The starting design is an antibody Fv set against a DGC domain protein from Acetobacterium. Its heavy-chain loops meet an acidic helix, while the light chain reaches a neighbouring strand and another helix. The structures and outcomes described here are all model predictions, untested by experiment.

Target sequence: MINNKIGIISCSGEECLGGTISRLAVRKMMEELKPGMVSTLCLPLFIAGDGGEREFAEKYPTIAVDGCSKCCAKRAIVKYSNQVAGSVDVTEIIGEDKALEKPLSTRHLTDEHHEYVNKTAAITCQIFDDILAKQ

Starting design: VH: QVQLVQSGAEVKKPGSSVKVSCKASGYTFSKHYIHWVRQAPGQGLEWMGWIEVGDGETQYNEKFKGRVTITADKSTSTAYMELSSLRSEDTAVYYCARGKHTLFYWGQGTTVTVSS VL: DIQMTQSPSSLSASVGDRVTITCKASQNIINKVAWYQQKPGKAPKSLISSAIVLQSGVPSRFSGSGSGTDFTLTISSLQPEDFATYFCQQHYTEERTFGQGTKVEIK

Predicted complex (target, then binder):
């Protein structure tokens, strides 16, 4: 197992489908595509002012995976820690209107939703690989 | 469903200004970005700037160096682009488009002709 | 400013041909590229976002590939309705840049 010092923060909101897609894409990356290679950070804890989460993002490259154009994860990292090492906006993958649809229970996701998750995870992995190659 | 309808063609003299409108419908105007892109006859696409409608933040192409102003009126769901100190090389079709990064929806274009 | 250089500037091909259009960025832009199709007298239409994501309603014969500095739009089997000019666009920076365009003509 290699524990690279690369962080990732996803959308934590229940405002839209894009948020759900972003969280599932990061989970797929952690569990399947890059096991043991990323450190996930908790966006609510980050915003609440936790020194550990903010220090990690200040010190180490961190990727934001946002569910909509508000880009809350990106904005939080930039405001409190450092420039993002990478940014994924789910609206580029599923479209702006689809990303703003009502979120669904993960039990009710269709094959189309899982394709969105797979595409988002793949794009996030491209960014991760670029960051890793520069270390 | 999403529509961007632009104002009609304009003929202008050098040194004057033009203001092109872009009326949006079929979505929540204040939640999105509007870009302006122009295309001179027989030429490629040239990005002019964007506005984040919700907060009014703008970004402009340095080439236009203060000649372009992009605004939005939330009450009428209309974006505007004003180009001042017009020159003959500003003759182009001017497009509005919706998207933060990729421009997913485009207006029909507005032809602006600058001639003496 | 990030320069986007397309090649070729124009090409002629027959219906059924495989067509490849390339776009080279002056710096690493990871995957922050969109592709557009513009038919004569019409507004551009979005084809591809994030280098590889096919837009809804775009025929599956269109595909995008590449990362870093080199990007490709491929039409696997050219159709008569594919006569158009194609543009790449970077959105890695706040200031957007388009490639100069590639005109595809059907023989």
């Amino acid at each position: 197992m290699i524990n690279n010092k690369i962080g990732i923060i996803s959308c934590s909101g229940e405002e839209c489908l894009g948020g759900t897609i972003s969280r599932l894409a990061v989970r797929k990356m952690m569990e399947e595509l890059k096991p043991g290679m990323v450190s996930t950070l908790c966006l609510p804890l980050f915003i609440a002012g936790d020194g550990g989460e903010r220090e990690f993002a200040e010190k180490y490259p961190t990727i934001a995976v946002d569910g909509c154009s508000k880009c809350c994860a990106k904005r939080a990292i930039v405001k409190y820690s450092n420039q993002v090492a990478g940014s994924v906006d789910v609206t580029e993958i599923i479209g702006e209107d689809k990303a703003l649809e009502k979120p669904l229970s993960t039990r009710h996701l269709t094959d189309e939703h899982h394709e969105y998750v797979n595409k988002t995870a793949a794009i996030t992995c491209q960014i991760f690989d670029d960051i890793l190659a520069k270390q | 469903q999403v529509q961007l309808v632009q104002s009609g063609a304009e003929v202008k003299k050098p040194g004057s200004s033009v203001k092109v409108s872009c009326k949006a419908s079929g979505y929540t105007f204040s939640k999105h970005y509007i870009h302006w892109v122009r295309q001179a006859p027989g030429q490629g696409l040239e990005w002019m700037g964007w506005i984040e409608v919700g907060d009014g933040e703008t970004q402009y192409n340095e080439k236009f160096k203060g000649r372009v102003t992009i605004t939005a009126d939330k009450s009428t769901s209309t974006a505007y682009m004003e180009l001042s100190s017009l020159r003959s090389e500003d003759t182009a079709v001017y497009y509005c488009a919706r998207g933060k990064h990729t421009l997913f929806y485009w207006g029909q274009g507005t032809t602006v002709t600058v001639s003496s | 400013d990030i320069q986007m250089t397309q090649s070729p500037s124009s090409l002629s091909a027959s219906v059924g041909d495989r067509v490849t259009i390339t776009c080279k960025a002056s710096q690493n832009i990871i995957n922050k590229v969109a592709w557009y199709q513009q038919k004569p007298g019409k507004a551009p239409k979005s084809l591809i976002s994030s280098a590889i994501v096919l837009q809804s309603g775009v025929p599956s014969r269109f595909s995008g590939s590449g990362s870093g500095t080199d990007f490709t739009l491929t039409i696997s089997s050219l159709q008569p309705e594919d006569f158009a000019t194609y543009f790449c666009q970077q959105h890695y920076t706040e200031e957007r840049t388009f490639g100069q365009g590639t005109k595809v003509e059907i023989k």

Numbering runs sequentially along each chain, with no antibody scheme. Heavy CDR-H3 addresses the target's Glu92, Glu96 and Asp97, and light CDR-L1 touches its Ser87, Gln126, Ile127 and Asp130. Each trial makes one replacement in the parent sequence, the best design up to that point.

What happens on changing light valine 53 to glutamate? This CDR-L2 valine rests against the target's Ile93. Predicted binding is far weaker, and the complex cannot be placed reliably. A charge is probably unwelcome against a hydrocarbon side chain, especially beside an acidic helix.

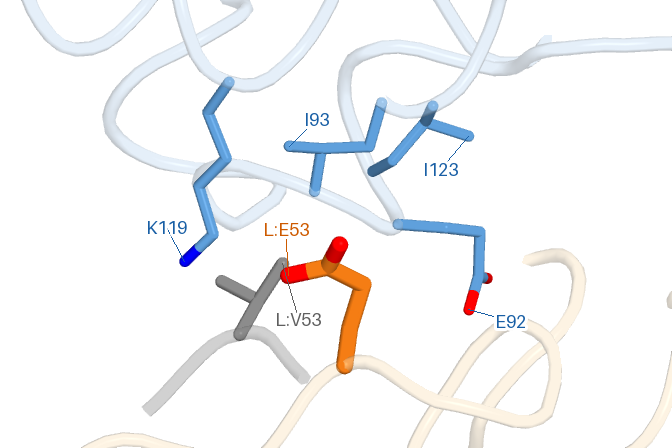
Light valine 53 to glutamate near Glu92, Ile93, Lys119 and Ile123, with the old side chain gray, the new one orange and the target's residues blue. Each close-up shows one of several predicted models, with close polar atoms joined by dashes; only those that persist from model to model count as bonds in the text.

How about the neighbour, light isoleucine 52 to leucine? The isoleucine grazes the target's Ile123. The replacement is predicted to be neutral. Leucine makes fuller contact with Ile123, but the two greasy isomers seem to serve equally well, and isoleucine stays.

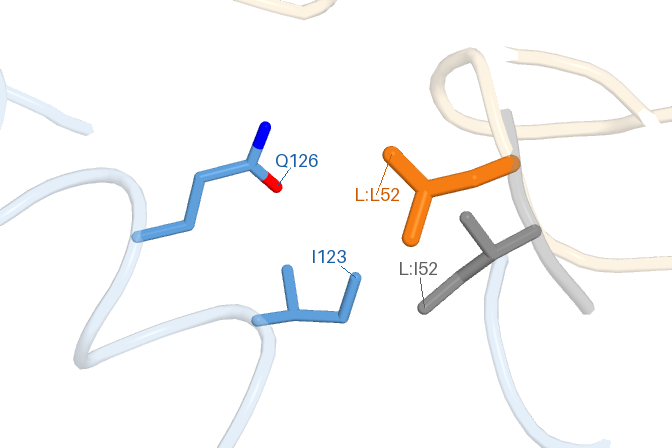
Light isoleucine 52 to leucine, with the target's Ile123 and Gln126.

What comes of heavy glycine 99 to alanine? The glycine lies in CDR-H3, just brushing the target's Glu96. Predicted affinity decreases sharply, and no dependable binding arrangement emerges. Alanine adds only a methyl group, so either space is very tight or the loop needs a backbone shape that glycine adopts most easily.

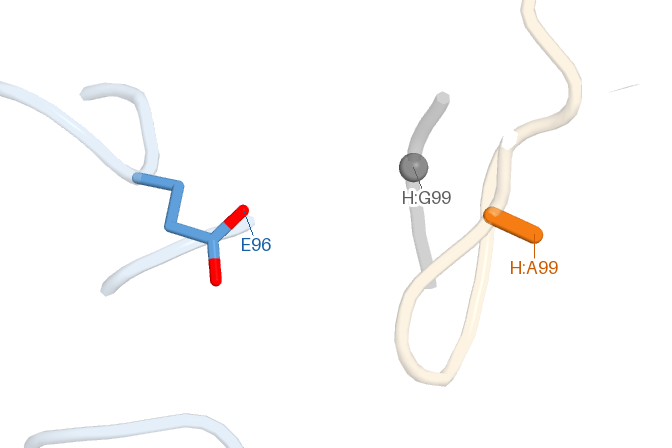
Heavy glycine 99 to alanine, with the target's Glu96.

Does changing light glutamine 55 to leucine matter? This CDR-L2 glutamine has only glancing contact with the target's Glu92. Predicted binding is about the same. Leucine skims Glu92 too, suggesting that the amide contributes little here.

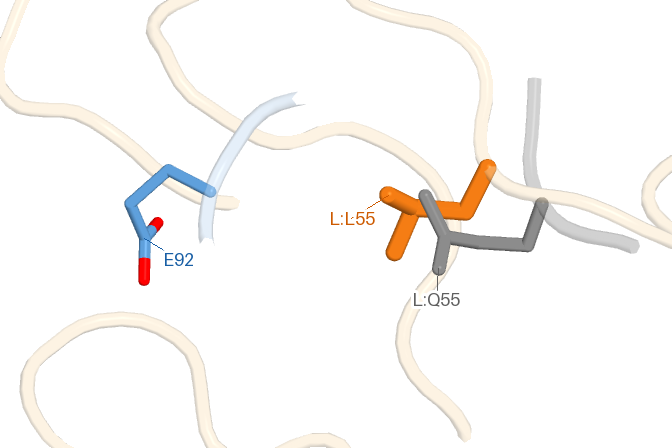
Light glutamine 55 to leucine, with the target's Glu92.

What about heavy threonine 102 to histidine? This CDR-H3 residue hydrogen-bonds to the target's Glu92 through both backbone and side chain. The modelled interface deteriorates severely. Histidine leans on Glu92 without either bond, heavy Phe104 leaves Glu92 and Glu96, and heavy His101 leaves Asp89. Light Lys32 and Ser50 pick up Glu92, but apparently cannot make up for the disturbed loop.

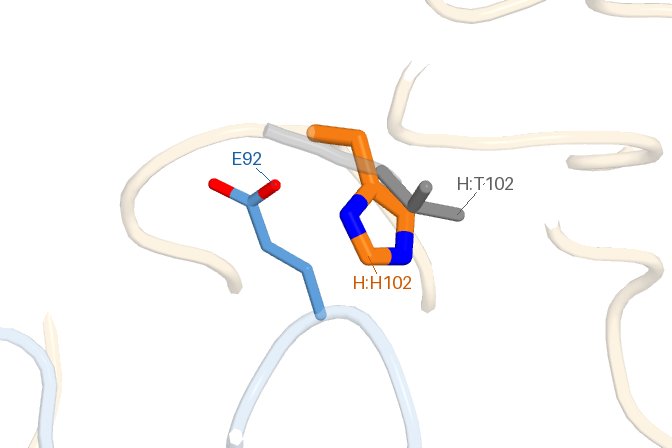
Heavy threonine 102 to histidine, with the target's Glu92.

How does heavy arginine 98 to tyrosine fare? At the base of CDR-H3, the arginine forms salt bridges with the target's Glu96 and Asp97. The replacement is strongly disfavored by the calculation, which leaves the binder's position uncertain. An uncharged ring cannot pair with those carboxylates as arginine does, a likely cause.

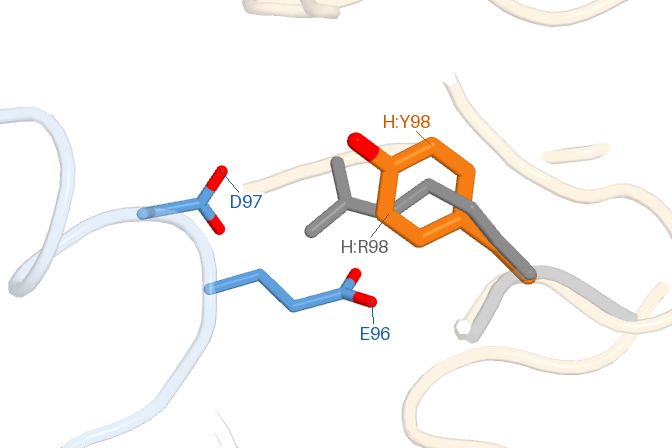
Heavy arginine 98 to tyrosine near the target's Glu96 and Asp97, with the variant overlaid on the earlier pose.

What is the effect of heavy phenylalanine 104 to glycine? The ring, in CDR-H3, lies against the target's Glu92 and Glu96. Predicted binding is weaker. Glycine keeps no lasting contact, heavy Thr102 loses its backbone bond to Glu92, and heavy Tyr105 loses its bond to Asp97. The ring probably both covers the helix and braces the loop.

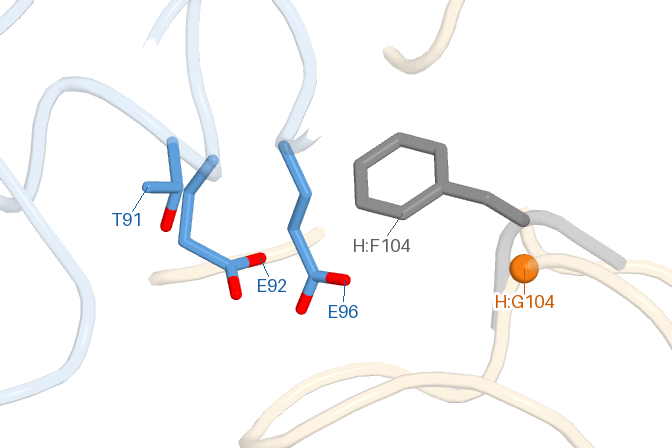
Heavy phenylalanine 104 to glycine, with the target's Thr91, Glu92 and Glu96.

And heavy phenylalanine 104 to isoleucine, exchanging that same ring over Glu92 and Glu96 for a branched chain? This is predicted to be highly deleterious, with no trustworthy docking. Hydrophobicity alone seems insufficient: a flat ring may fit where a branched side chain disturbs more than an empty space does.

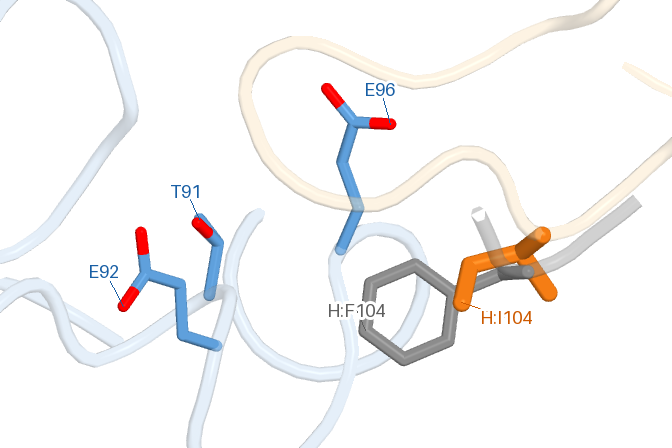
Heavy phenylalanine 104 to isoleucine, with the target's Thr91, Glu92 and Glu96.

What does heavy glycine 99 to leucine do, at the spot that brushes Glu96? Predicted affinity decreases steeply, and the model cannot settle on a complex. As with alanine, crowding or backbone strain is a plausible cause.

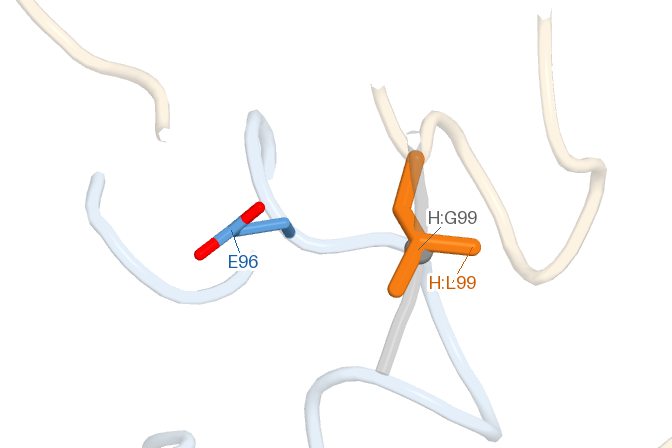
Heavy glycine 99 to leucine, with the target's Glu96.

Where does light serine 50 to tryptophan lead? This CDR-L2 serine lightly touches the target's Glu92 and Ile123. The calculation disfavors it heavily and gives no reliable placement. The space between those helices is probably too small for an indole ring.

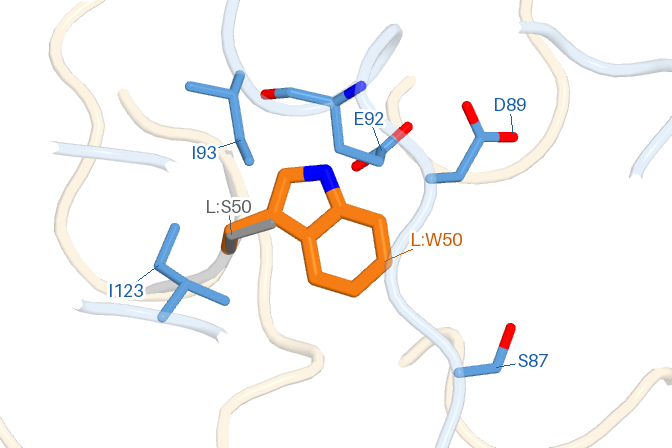
Light serine 50 to tryptophan near the target's Ser87, Asp89, Glu92, Ile93 and Ile123, with the variant overlaid on the earlier pose.

What if the replacement beside Glu96 is heavy glycine 99 to aspartate? Predicted binding is much weaker, again without a well-defined complex. Charge repulsion may contribute, but uncharged alanine and leucine fare badly too, so the shared problem is probably having a side chain at all.

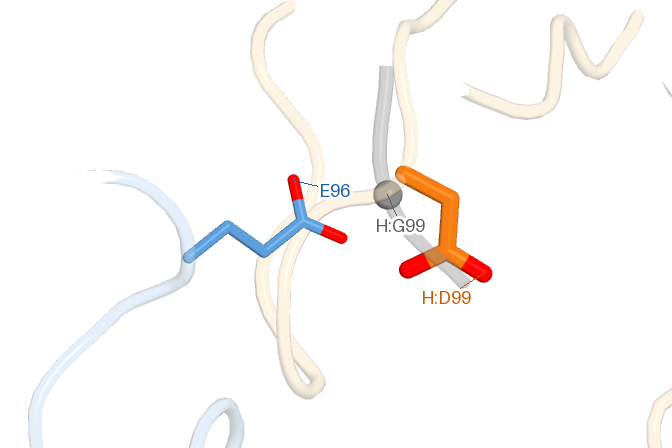
Heavy glycine 99 to aspartate near the target's Glu96, with the variant overlaid on the earlier pose.

How does the interface respond to heavy threonine 102 to asparagine, at the residue hydrogen-bonded to Glu92? The modelled interface deteriorates greatly, and the binding geometry becomes uncertain. Asparagine and histidine can both donate hydrogen bonds, so the position seems to need threonine's particular shape and short reach.

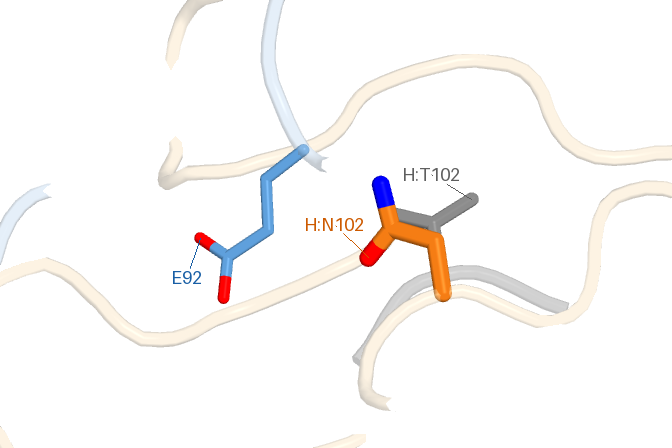
Heavy threonine 102 to asparagine, with the target's Glu92.

What follows from light histidine 91 to valine? The histidine, in CDR-L3, sits at the margin of the target's Glu92. Predicted affinity increases, and this becomes the parent sequence. Valine has no persistent target contact, but light Ile30 gains Gly86, light Asn31 bonds to the Ser87 backbone, and light Tyr92 bonds to Gln83. Meanwhile heavy His101 loses Asp89 and Glu92, and heavy Tyr105 loses Asp97. The smaller residue may let the light chain settle closer to the strand.

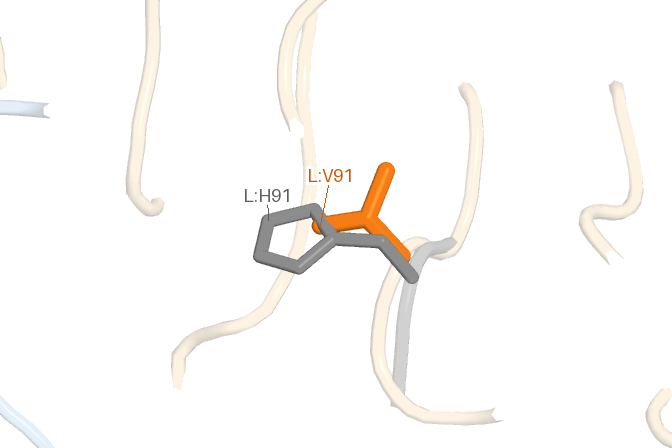
Light histidine 91 to valine, with the old binder overlaid on the new pose and no target residue near enough to draw.

What about light valine 33 to leucine, at a CDR-L1 position with no regular target contact? The replacement is predicted to be beneficial and is carried forward. Leucine also stays clear of the target, so contacts do not explain the gain; it may support the loop from beneath.

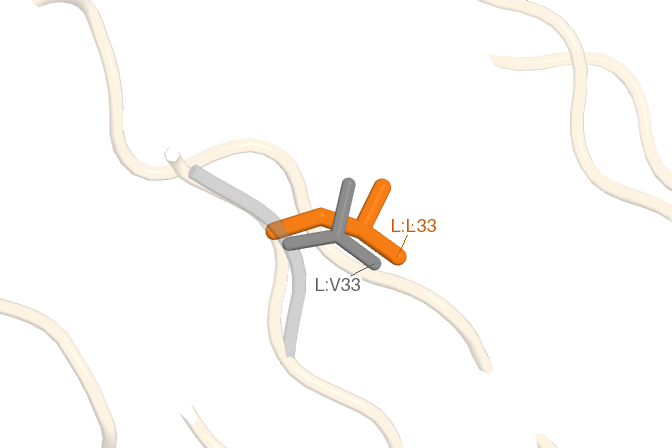
Light valine 33 to leucine, with no target residue near enough to draw.

Does heavy glutamate 57 to aspartate make a difference? This CDR-H2 residue has no sustained hold on the target. The change is predicted to be neutral, and glutamate stays. Aspartate keeps the charge and likewise makes no lasting contact.

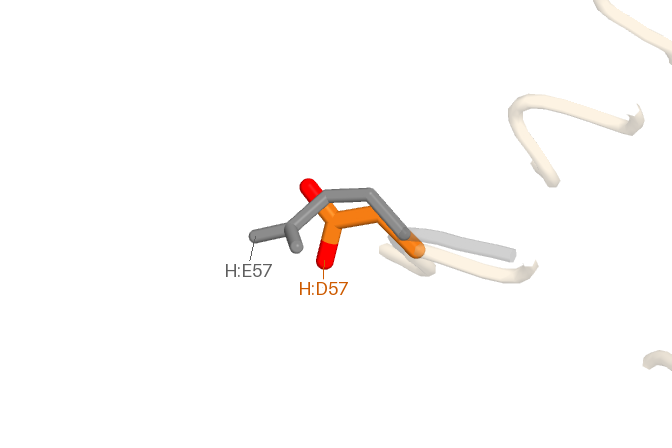
Heavy glutamate 57 to aspartate, with no target residue near enough to draw.

How does light lysine 32 to leucine turn out? The CDR-L1 lysine hydrogen-bonds to the target's Ser87. The modelled interface improves, and leucine joins the parent sequence. It nestles against Ser87, while light Ile30 gains Ala85, heavy His101 bonds to Asp89, and heavy His32 shifts its hydrogen bond from Glu96 to Asp97. A nonpolar side chain may suit this strand because it is easier to bury, and it removes a like charge near the target's Lys74.

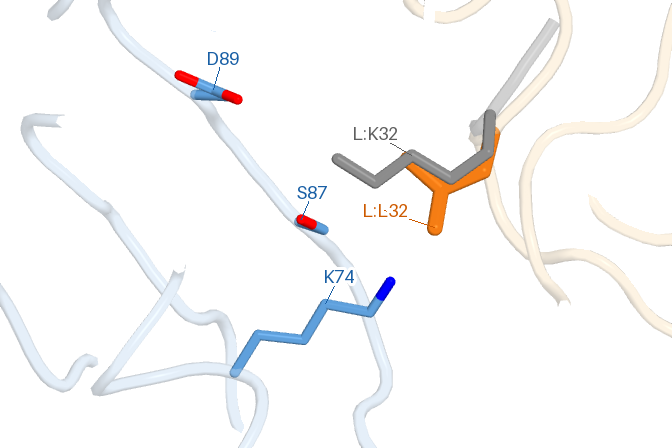
Light lysine 32 to leucine, with the target's Lys74, Ser87 and Asp89.

What happens with heavy arginine 98 to lysine, at the residue paired with Glu96 and Asp97? Predicted affinity is essentially unchanged, so arginine stays. Lysine preserves the salt bridges, while heavy His32 adds packing against Asp97 and the light Ser67 backbone bonds to Lys134. Set beside the tyrosine result, this suggests that positive charge is what counts.

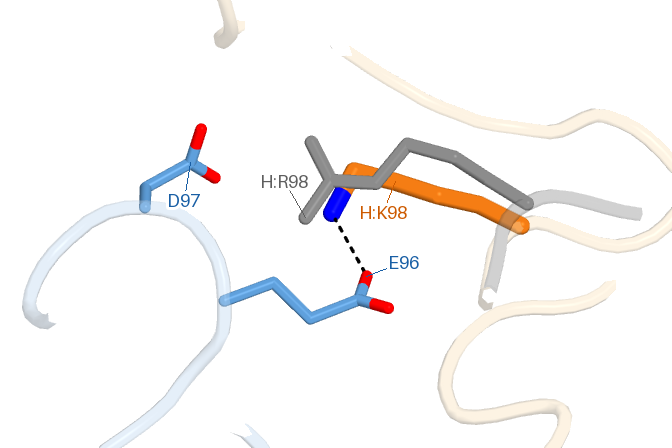
Heavy arginine 98 to lysine, with the target's Glu96 and Asp97.

The best design overall carries three light-chain replacements: histidine 91 to valine, valine 33 to leucine and lysine 32 to leucine. Its predicted binding is far stronger than the starting design's, and its interface is modelled with confidence.

Final design: VH: QVQLVQSGAEVKKPGSSVKVSCKASGYTFSKHYIHWVRQAPGQGLEWMGWIEVGDGETQYNEKFKGRVTITADKSTSTAYMELSSLRSEDTAVYYCARGKHTLFYWGQGTTVTVSS VL: DIQMTQSPSSLSASVGDRVTITCKASQNIINLLAWYQQKPGKAPKSLISSAIVLQSGVPSRFSGSGSGTDFTLTISSLQPEDFATYFCQQVYTEERTFGQGTKVEIK

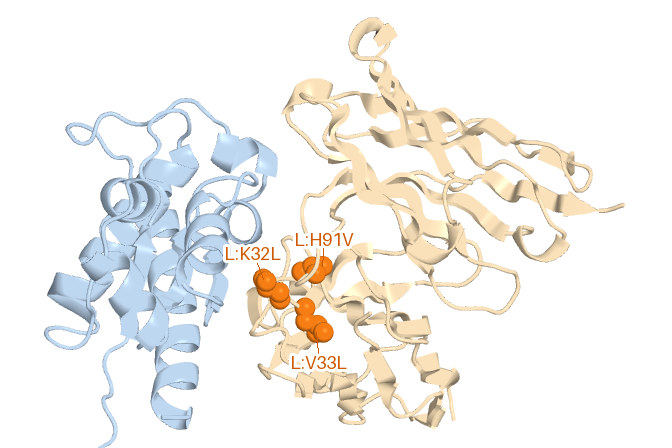
The whole final complex, with the target pale blue, the binder pale orange and the side chains that differ from the start as orange spheres.

The predictions favor a binder that grips the target's acidic helix with a precisely shaped CDR-H3. That means a positive charge at heavy 98 for Glu96 and Asp97, glycine at heavy 99, threonine at heavy 102 to bond with Glu92, and phenylalanine at heavy 104 lying over Glu92 and Glu96.

On the light chain, they favor nonpolar side chains: leucine at 32 against the Ser87 strand, isoleucine or leucine at 52 against Ile123, and valine at 53 against Ile93. Away from direct contact, leucine at light 33 and valine at light 91 are preferred, probably for how they position the loops. The changes to avoid are a negative charge at light 53, a bulky ring at light 50, loss of the charge at heavy 98, and departures from the shapes at heavy 99, 102 and 104.